Designing a small binder for an SGNH/GDSL hydrolase

The site on this SGNH/GDSL hydrolase family protein from Bacteroidota posed a problem of mixed chemistry. Aromatic rings, charged side chains and loop backbone lay close together, so an 84-residue minibinder had to cover greasy surface without stranding polar groups. All structures and binding changes described here were predicted by computation, and none was observed in an experiment.

The target sequence was: MQNKSAWTAFFSTSLLFLLVSVCQAQGTDSLRYLALGDSYTIGTSVEPAERFPMQLAKSLQQRGIAIQKPKIVARVGWSTDQLAAAMDRENLEGSTWDVVTLLIGVNNQYRGGALAQYKIEFEALLKRAIKLAGNDKKKVIVLSIPDYGVTPFGQRYQAGRISREIDEFNAANRKITEAHEVAYLDITPISREALKNKALIADDQLHPSGKMYERWVELLLRFFPEK

The binder started as: MDDDDEPFYLRLPDGEIVEIPQFGVSQDDDGNVELIVRVQRRNGKLYPYSAPIDDTEEFYNMTYAQRRRLFKEALREGEAVEIE

Folding the sequences together gives this model.
């Protein structure tokens, strides 16, 4: 009955080989994160370390997930067409993106842009995000547009209309996102807490604070393995 | 209108006088820094304006009156632009 001893030695050797393979794969590859958007992504009026892509990457590193510094394609004031044009100028196809976030449309609303045009352009951006993620829809997360109508800035400038139009744009981008089977993170209810909590608003009385971005990141982390 | 105690209003290049809310600052992924403000015009729409500044530390070291003066100068010199 020598097979029991050979089985025990073989099982121990196989287990050691598996552990080495898993460590080597995880230790040599770090996730590449692409964040696409506007002022809500570039972090207007907060320090660069406080913007939600940077906070997400830091939180994932604290969970033991190797992730690189985010690549951010975003600027204050960008509408869907401006983001698309900026993406054309970037050499994004040179990398495989493991996480892609898309948050865009507030500037389409600011300018009174047609909702129908936003739908067309948003869907085109979403398809590009999926392609950049290696055609893996699970790597893409869309965030809803925060409601600036609740901020001190928005309260001076037709807050009720702002909030209604944000809801209309979000209804559209949610429907499109879900039709493509991409994750949709609804941060709009949390953004509305800024009406009663000024710590959630940056010093410009309009953009999210670092504490607000922390709230968004707490929700974003639900899409990733826990430690 | 330019006194530190005056209301925060500014004449845009087309002659429209607008109330100036708080300024923001934004740094892009390449490190370029902008002074940012959004103003409501008489048509009820919000218009974002930017002016280049050297860095975020310059912004944080300025008072509101200094930020307003910098933006007014940038408008006069054509360096403050609507983001469109």
């Amino acid at each position: 009955m020598q097979n029991k001893s050979a089985w025990t030695a073989f099982f121990s050797t196989s287990l050691l080989f598996l552990l080495v393979s898993v460590c080597q794969a995880q230790g040599t590859d770090s996730l590449r994160y692409l964040a696409l958007g506007d002022s809500y992504t570039i972090g207007t009026s907060v320090e660069p370390a406080e913007r939600f892509p940077m906070q997400l990457a830091k939180s994932l590193q604290q969970r033991g997930i190797a992730i690189q510094k985010p690549k951010i394609v975003a600027r204050v004031g960008w509408s869907t067409d401006q983001l698309a044009a900026a993406m054309d100028r970037e050499n994004l196809e040179g990398s495989t993106w493991d996480v892609v976030t898309l948050l865009i449309g507030v500037n389409n609303q600011y300018r009174g842009g047609a909702l129908a045009q936003y739908k067309i352009e948003f869907e085109a951006l979403l398809k590009r995000a999926i392609k950049l993620a290696g055609n893996d829809k699970k790597k893409v997360i869309v965030l809803s547009i925060p409601d600036y109508g609740v901020t001190p800035f928005g309260q001076r400038y037709q807050a009720g209309r702002i909030s209604r139009e944000i809801d209309e744009f979000n209804a559209a981008n949610r429907k499109i996102t879900e039709a493509h089977e991409v994750a949709y993170l609804d941060i709009t209810p949390i953004s509305r807490e800024a009406l009663k909590n000024k710590a959630l608003i940056a010093d410009d009385q309009l953009h999210p604070s670092g504490k607000m971005y922390e709230r968004w990141v707490e929700l974003l982390l639900r899409f990733f393995p826990e430690k | 209108m330019d006194d530190d105690d005056e209301p925060f209003y500014l004449r845009l290049p087309d002659g429209e006088i607008v109330e100036i809310p708080q300024f923001g600052v934004s740094q892009d992924d390449d490190g370029n820094v902008e002074l940012i403000v959004r103003v409501q015009r008489r048509n009820g729409k919000l218009y974002p304006y930017s002016a280049p500044i050297d860095d975020t530390e310059e912004f944080y070291n300025m008072t509101y009156a200094q930020r307003r003066r910098l933006f007014k100068e940038a408008l006069r010199e054509g360096e403050a632009v609507e983001i469109e």

This starting sequence was the first working design. Every replacement was made in the binder, and each variant was compared with the working design of the moment.

The first variant combined V to T at position 25 with L to K at position 46, and the modelled interface deteriorated sharply. No reliable binding pose emerged. The binder's V25 had paired its strand backbone with target S45, while L46 had rested against target Y110, F153 and Y157. Both replacements made a hydrophobic side chain polar, and their effects could not be separated here.

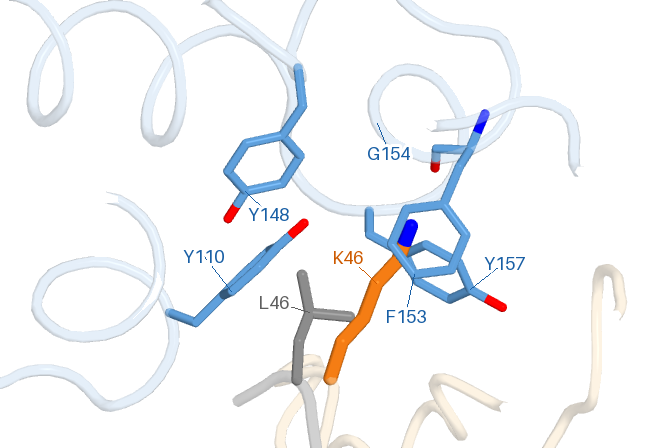
L to K at position 46, overlaid on the earlier pose near Y110, Y148, F153 and Y157, with the old side chain gray, the new one orange and target residues blue. Here and below, any dashes link polar atoms that lie close in one sampled model; the text follows the consensus of the predictions, so the two can differ.

S to Q at position 26, together with R to L at position 38, was strongly disfavored by the calculation. The binder could no longer be placed with confidence. Its S26 had hydrogen-bonded to target T44, and its R38 to target N107 while lying against Y110, F153 and L206. Leucine cannot supply that bond, and glutamine may have been too long for serine's place.

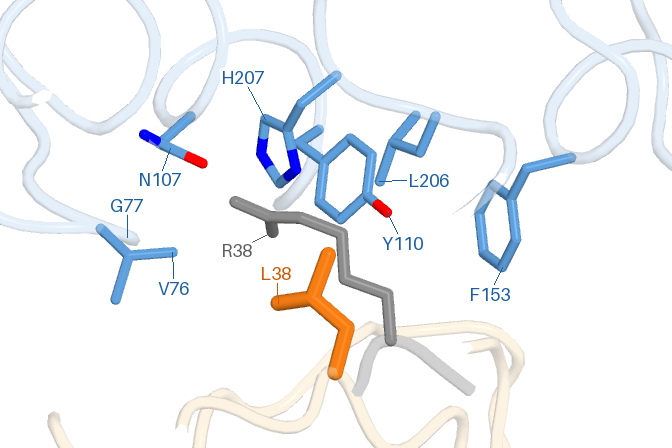
R to L at position 38, with target N107, Y110, F153 and L206.

P to L at position 21 was predicted to be damaging. The loop proline had only grazed target F153 and R156, whereas leucine settled against F153. Elsewhere, contacts were both gained and lost, with binder Q22 leaving target D204 and binder R38 losing N107 and Y110. Proline restricts the backbone, so it may have held the loop in a shape that suited its neighbors.

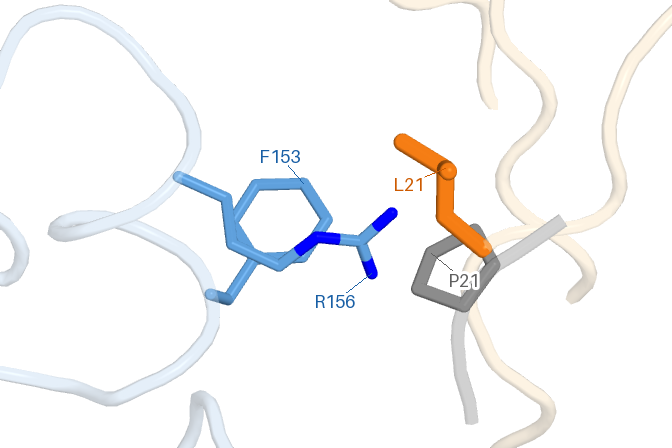
P to L at position 21, with target F153 and R156.

L to K at position 46, now alone, was predicted to be severely damaging. The leucine had lain among target Y110, F153 and Y157, and with lysine there was no dependable pose. Burying a charge in this aromatic cluster probably cost too much. This replacement was enough to account for the first variant's result, leaving threonine at 25 unjudged.

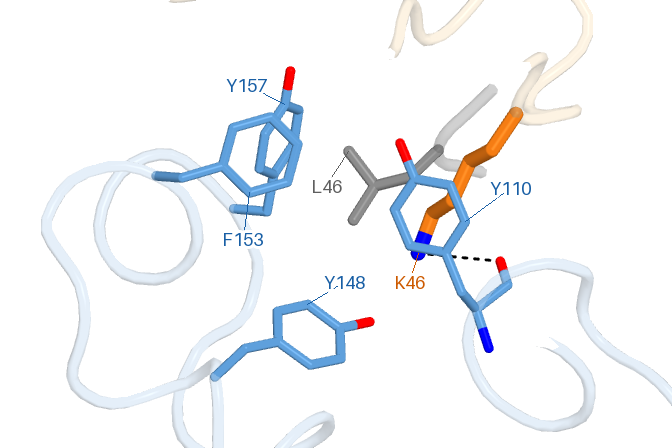
L to K at position 46, with target Y110, Y148, F153 and Y157.

With D to M at position 29, the modelled interface improved. The aspartate, in a binder loop, had formed a salt bridge with target K71 and a hydrogen bond to the backbone of I72. Methionine instead lay against target V73, W78 and E90. Binder K45 and P48 also gained contact with target R111 and G77, respectively, although Q27 lost its bond to target R51. A flexible hydrophobic chain seemed to gain more here than polar contacts that compete with water. This became the working design.

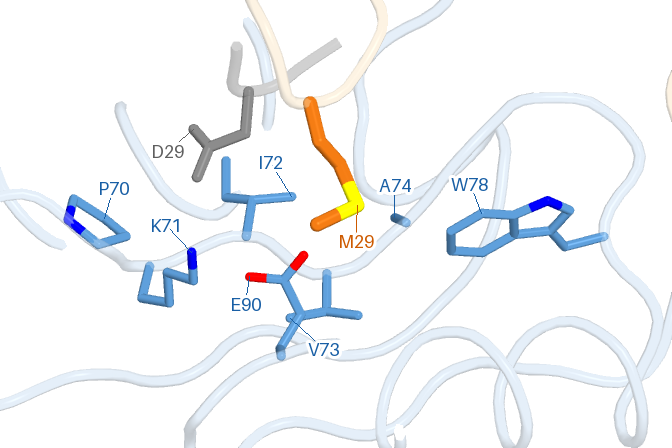
D to M at position 29, with target K71, I72, V73, W78 and E90.

Pairing P to L at position 21 with Q to H at position 22 made the modelled interface deteriorate greatly. Leucine met target Y157 rather than F153, and histidine touched F153, D204 and L206 where glutamine had touched D204 and Q205. Binder R38 traded its hydrogen bond with target N107 for one with Y110. This echoed the earlier loss of the proline, though histidine's share was unknown.

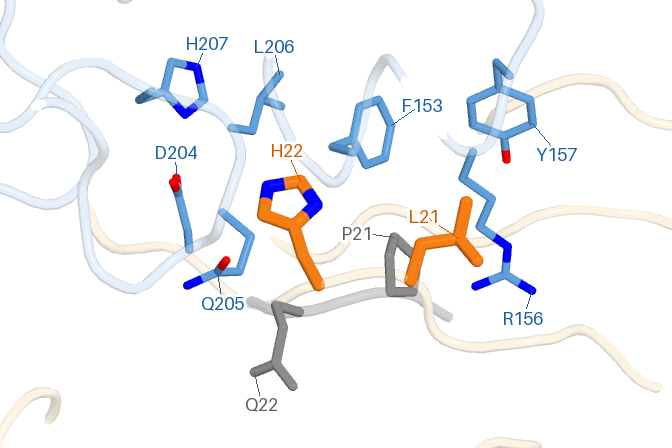
Q to H at position 22 and P to L at position 21, with target F153, Y157, D204, Q205 and L206.

The calculation heavily disfavored Q to R at position 22 combined with P to F at position 48. Arginine kept glutamine's neighbors and added a hydrogen bond to the backbone of target D203. Phenylalanine lay on target V76 and Y110, where proline had met G77. Binder R38, however, lost target N107 and Y110 and bonded to the D204 backbone, suggesting that the larger side chains had displaced it.

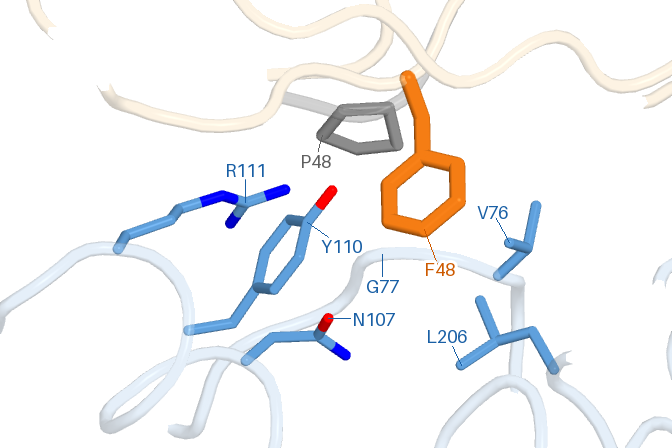
P to F at position 48, with target V76, G77, N107 and Y110.

Q to K at position 27 was predicted to be highly damaging, and it left no credible pose. This strand glutamine had only brushed target I42 and P48, so its contacts did not explain the result. Repulsion from the nearby target R51 was one possibility.

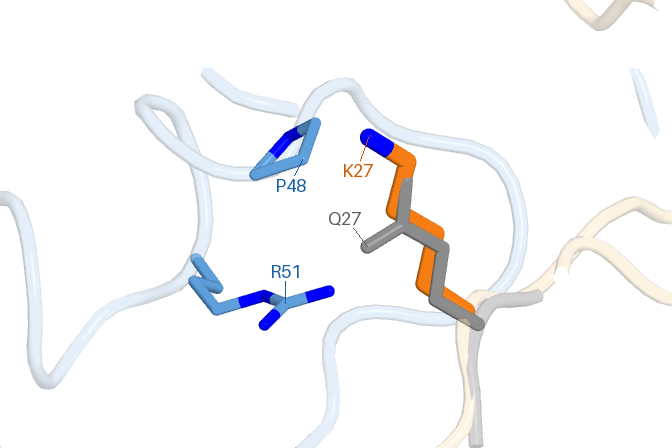
Q to K at position 27, with target P48 and R51.

When E to W at position 19 accompanied M to R at position 29, the modelled interface deteriorated drastically. The position of the binder became uncertain. Tryptophan could not reproduce the salt bridge from binder E19 to target R156, and arginine put a charge where methionine had covered target V73 and W78. Either could have been responsible.

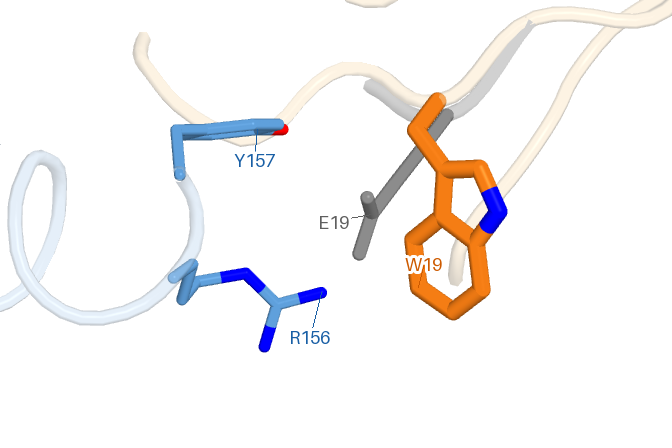
E to W at position 19, overlaid on the earlier pose near target R156 and Y157.

E to Y at position 19 with G to E at position 24 was strongly disfavored. Again no trustworthy pose was found, and the charge that paired with target R156 was gone. The binder's strand glycine had sat at the edge of contact with target S45 and D204, where glutamate might have been crowded or repelled.

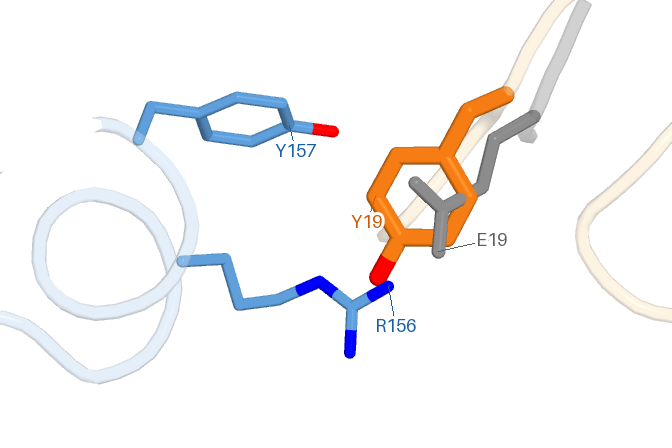
E to Y at position 19, overlaid on the earlier pose near target R156 and Y157.

Y to D at position 60 was predicted to be very damaging, with no convincing pose. This tyrosine, on a binder helix, had made only faint contact with target S45, E47 and D203. Aspartate may have been repelled by those two acids, or the ring may have supported the binder's own fold.

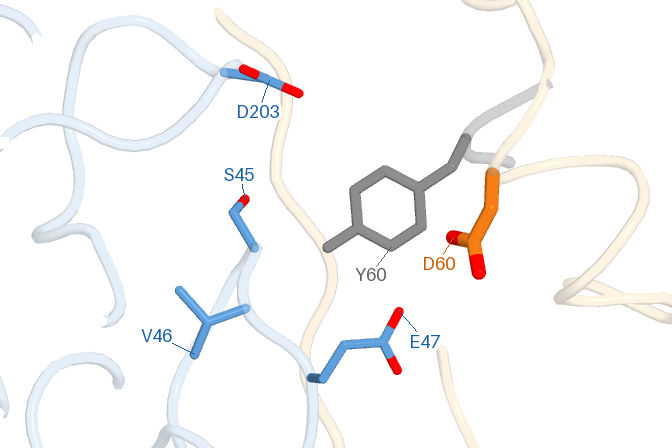
Y to D at position 60, overlaid on the earlier pose near target S45, E47 and D203.

After E to K at position 34, the modelled interface deteriorated severely. The glutamate had reached from a binder strand to form a salt bridge with target R75. Reversing its charge presumably turned attraction into repulsion, and the model could not settle on a pose.

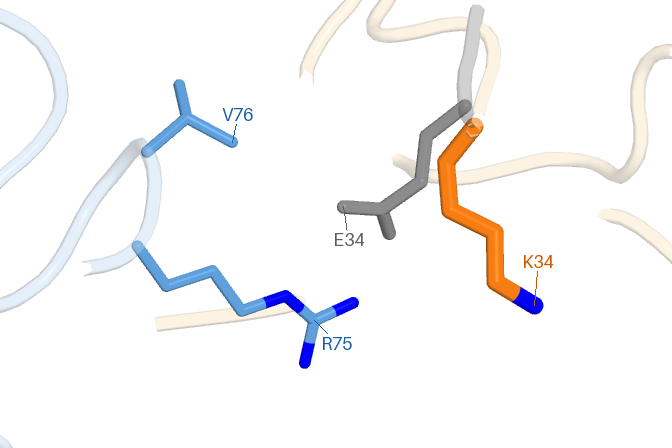
E to K at position 34, overlaid on the earlier pose near target R75 and V76.

Q to L at position 22 plus S to Y at position 50 was disfavored by a wide margin. Leucine retained target D204 and Q205 and added F153, while tyrosine lay against target R75, which serine had scarcely reached. Yet binder R38 lost its hydrogen bond to target N107. The extra packing apparently did not pay for that disturbance, whichever replacement caused it.

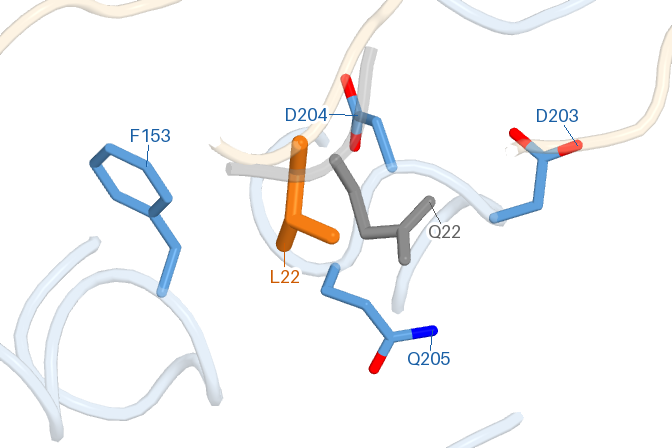
Q to L at position 22, with target F153, D203, D204 and Q205.

On its own, E to Y at position 19 was predicted to be seriously damaging. The salt bridge to target R156 disappeared, and tyrosine found no lasting partner. Binder P21 also lost target F153, and R38 lost N107 and Y110. The charge pair may therefore have steadied this whole side of the interface, consistent with both earlier variants that put a ring at 19.

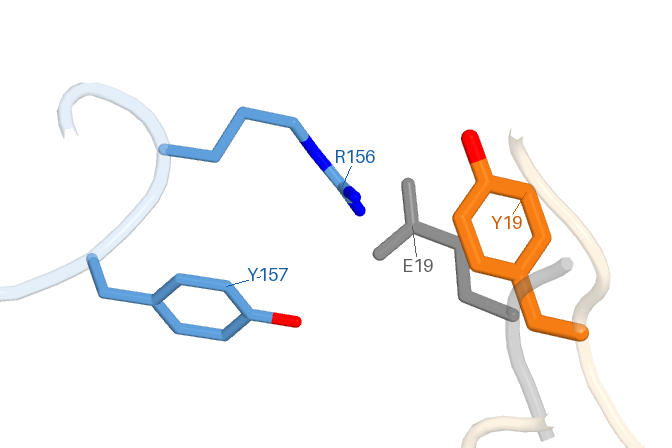
E to Y at position 19, with target R156 and Y157.

K to N at position 45 with E to P at position 84 was predicted to be advantageous. Asparagine, like lysine, lay against target R111 and hydrogen-bonded to its backbone, and the terminal proline kept glutamate's backbone bond to target Q82. These unchanged contacts did not explain the gain. Removing a positive charge beside R111 or stiffening the binder's tail might have helped, but neither was tested alone. Both replacements entered the working design.

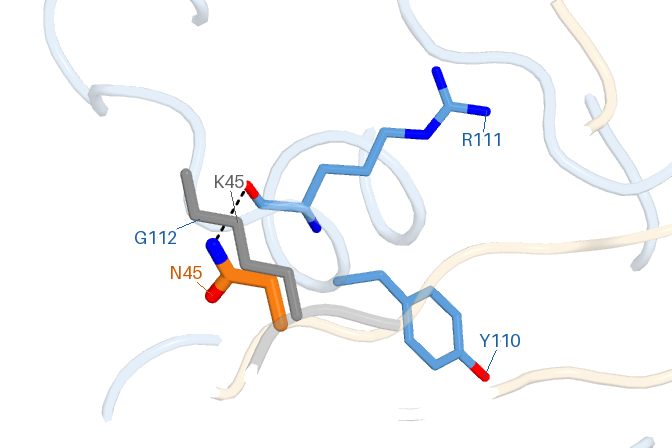
K to N at position 45, with target Y110, R111 and G112.

The calculation strongly disfavored D to M at position 4 together with S to D at position 26. No well-defined pose remained. Binder D4 had no persistent target contact, whereas S26 had hydrogen-bonded to target T44 and touched V76. A charge in the serine's close-fitting place seemed the likelier cause, although this was not isolated.

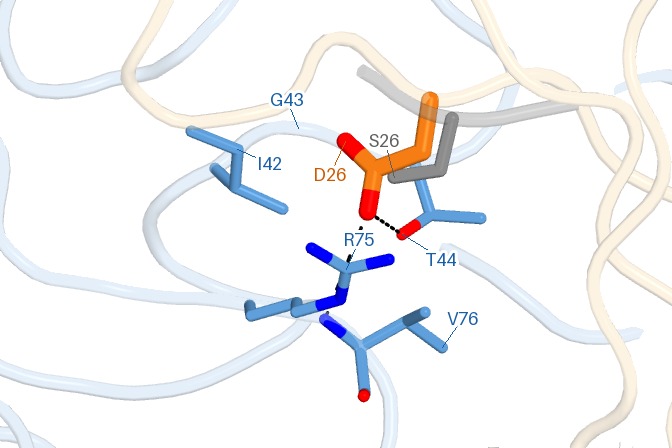
S to D at position 26, with target T44, R75 and V76.

Q to H at position 22, by itself, was predicted to be tolerated, with essentially no change. Histidine touched target D204 as well as glutamine's partner Q205. Binder Q27 regained its bond to target R51, while S26 left V76 and M29 slid from V73 and W78 to I72. This suggested that the earlier pairing had suffered mainly from leucine at 21. The working design kept its glutamine.

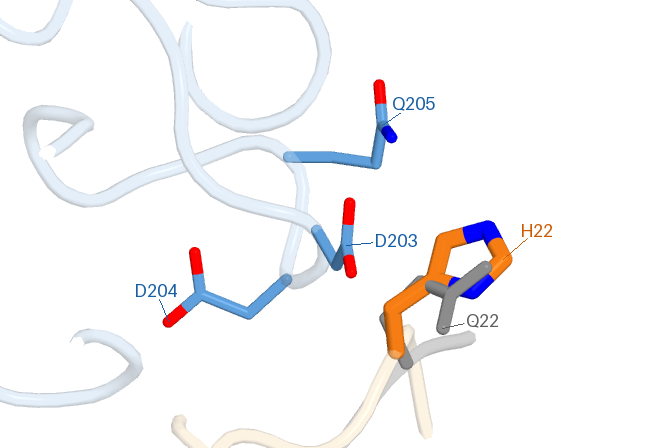
Q to H at position 22, with target D203, D204 and Q205.

The best design overall thus carried D to M at position 29, K to N at position 45 and E to P at position 84. Its interface was confidently modelled and strongly favored over that of the start.

Its sequence was: MDDDDEPFYLRLPDGEIVEIPQFGVSQDMDGNVELIVRVQRRNGNLYPYSAPIDDTEEFYNMTYAQRRRLFKEALREGEAVEIP

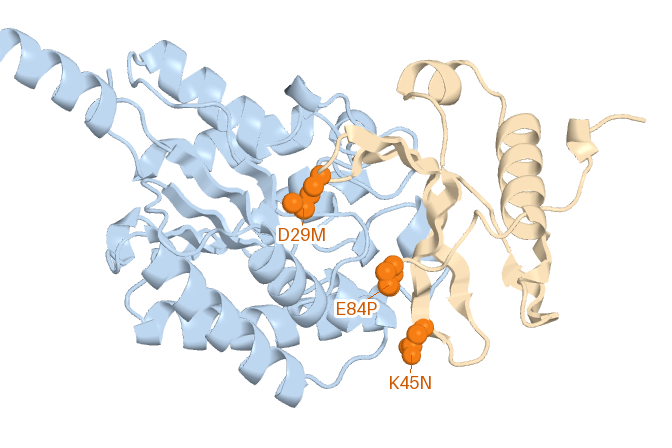
The whole final complex, with the target pale blue, the binder pale orange and the side chains that differ from the start as orange spheres.

For this target, the predictions favored a hydrophobic residue at binder position 46, among the aromatic rings of target Y110, Y148, F153 and Y157, and methionine at 29, near target V73 and W78. They favored acids at 19 and 34, facing target R156 and R75. Asparagine at 45 and proline at 84 were favored as a pair. On less direct evidence, they favored arginine at 38, whose hydrogen bond to target N107 was repeatedly lost in poorer variants, and a small neutral serine at 26 against target T44, beside the backbone pairing of binder V25 with target S45.

The predictions argued against lysine at 27, 34 or 46, aspartate at 60, a ring at 19 and leucine in place of the proline at 21, while position 22 accepted glutamine or histidine. They also advised against pursuing extra packing at the expense of the existing polar contacts around binder R38.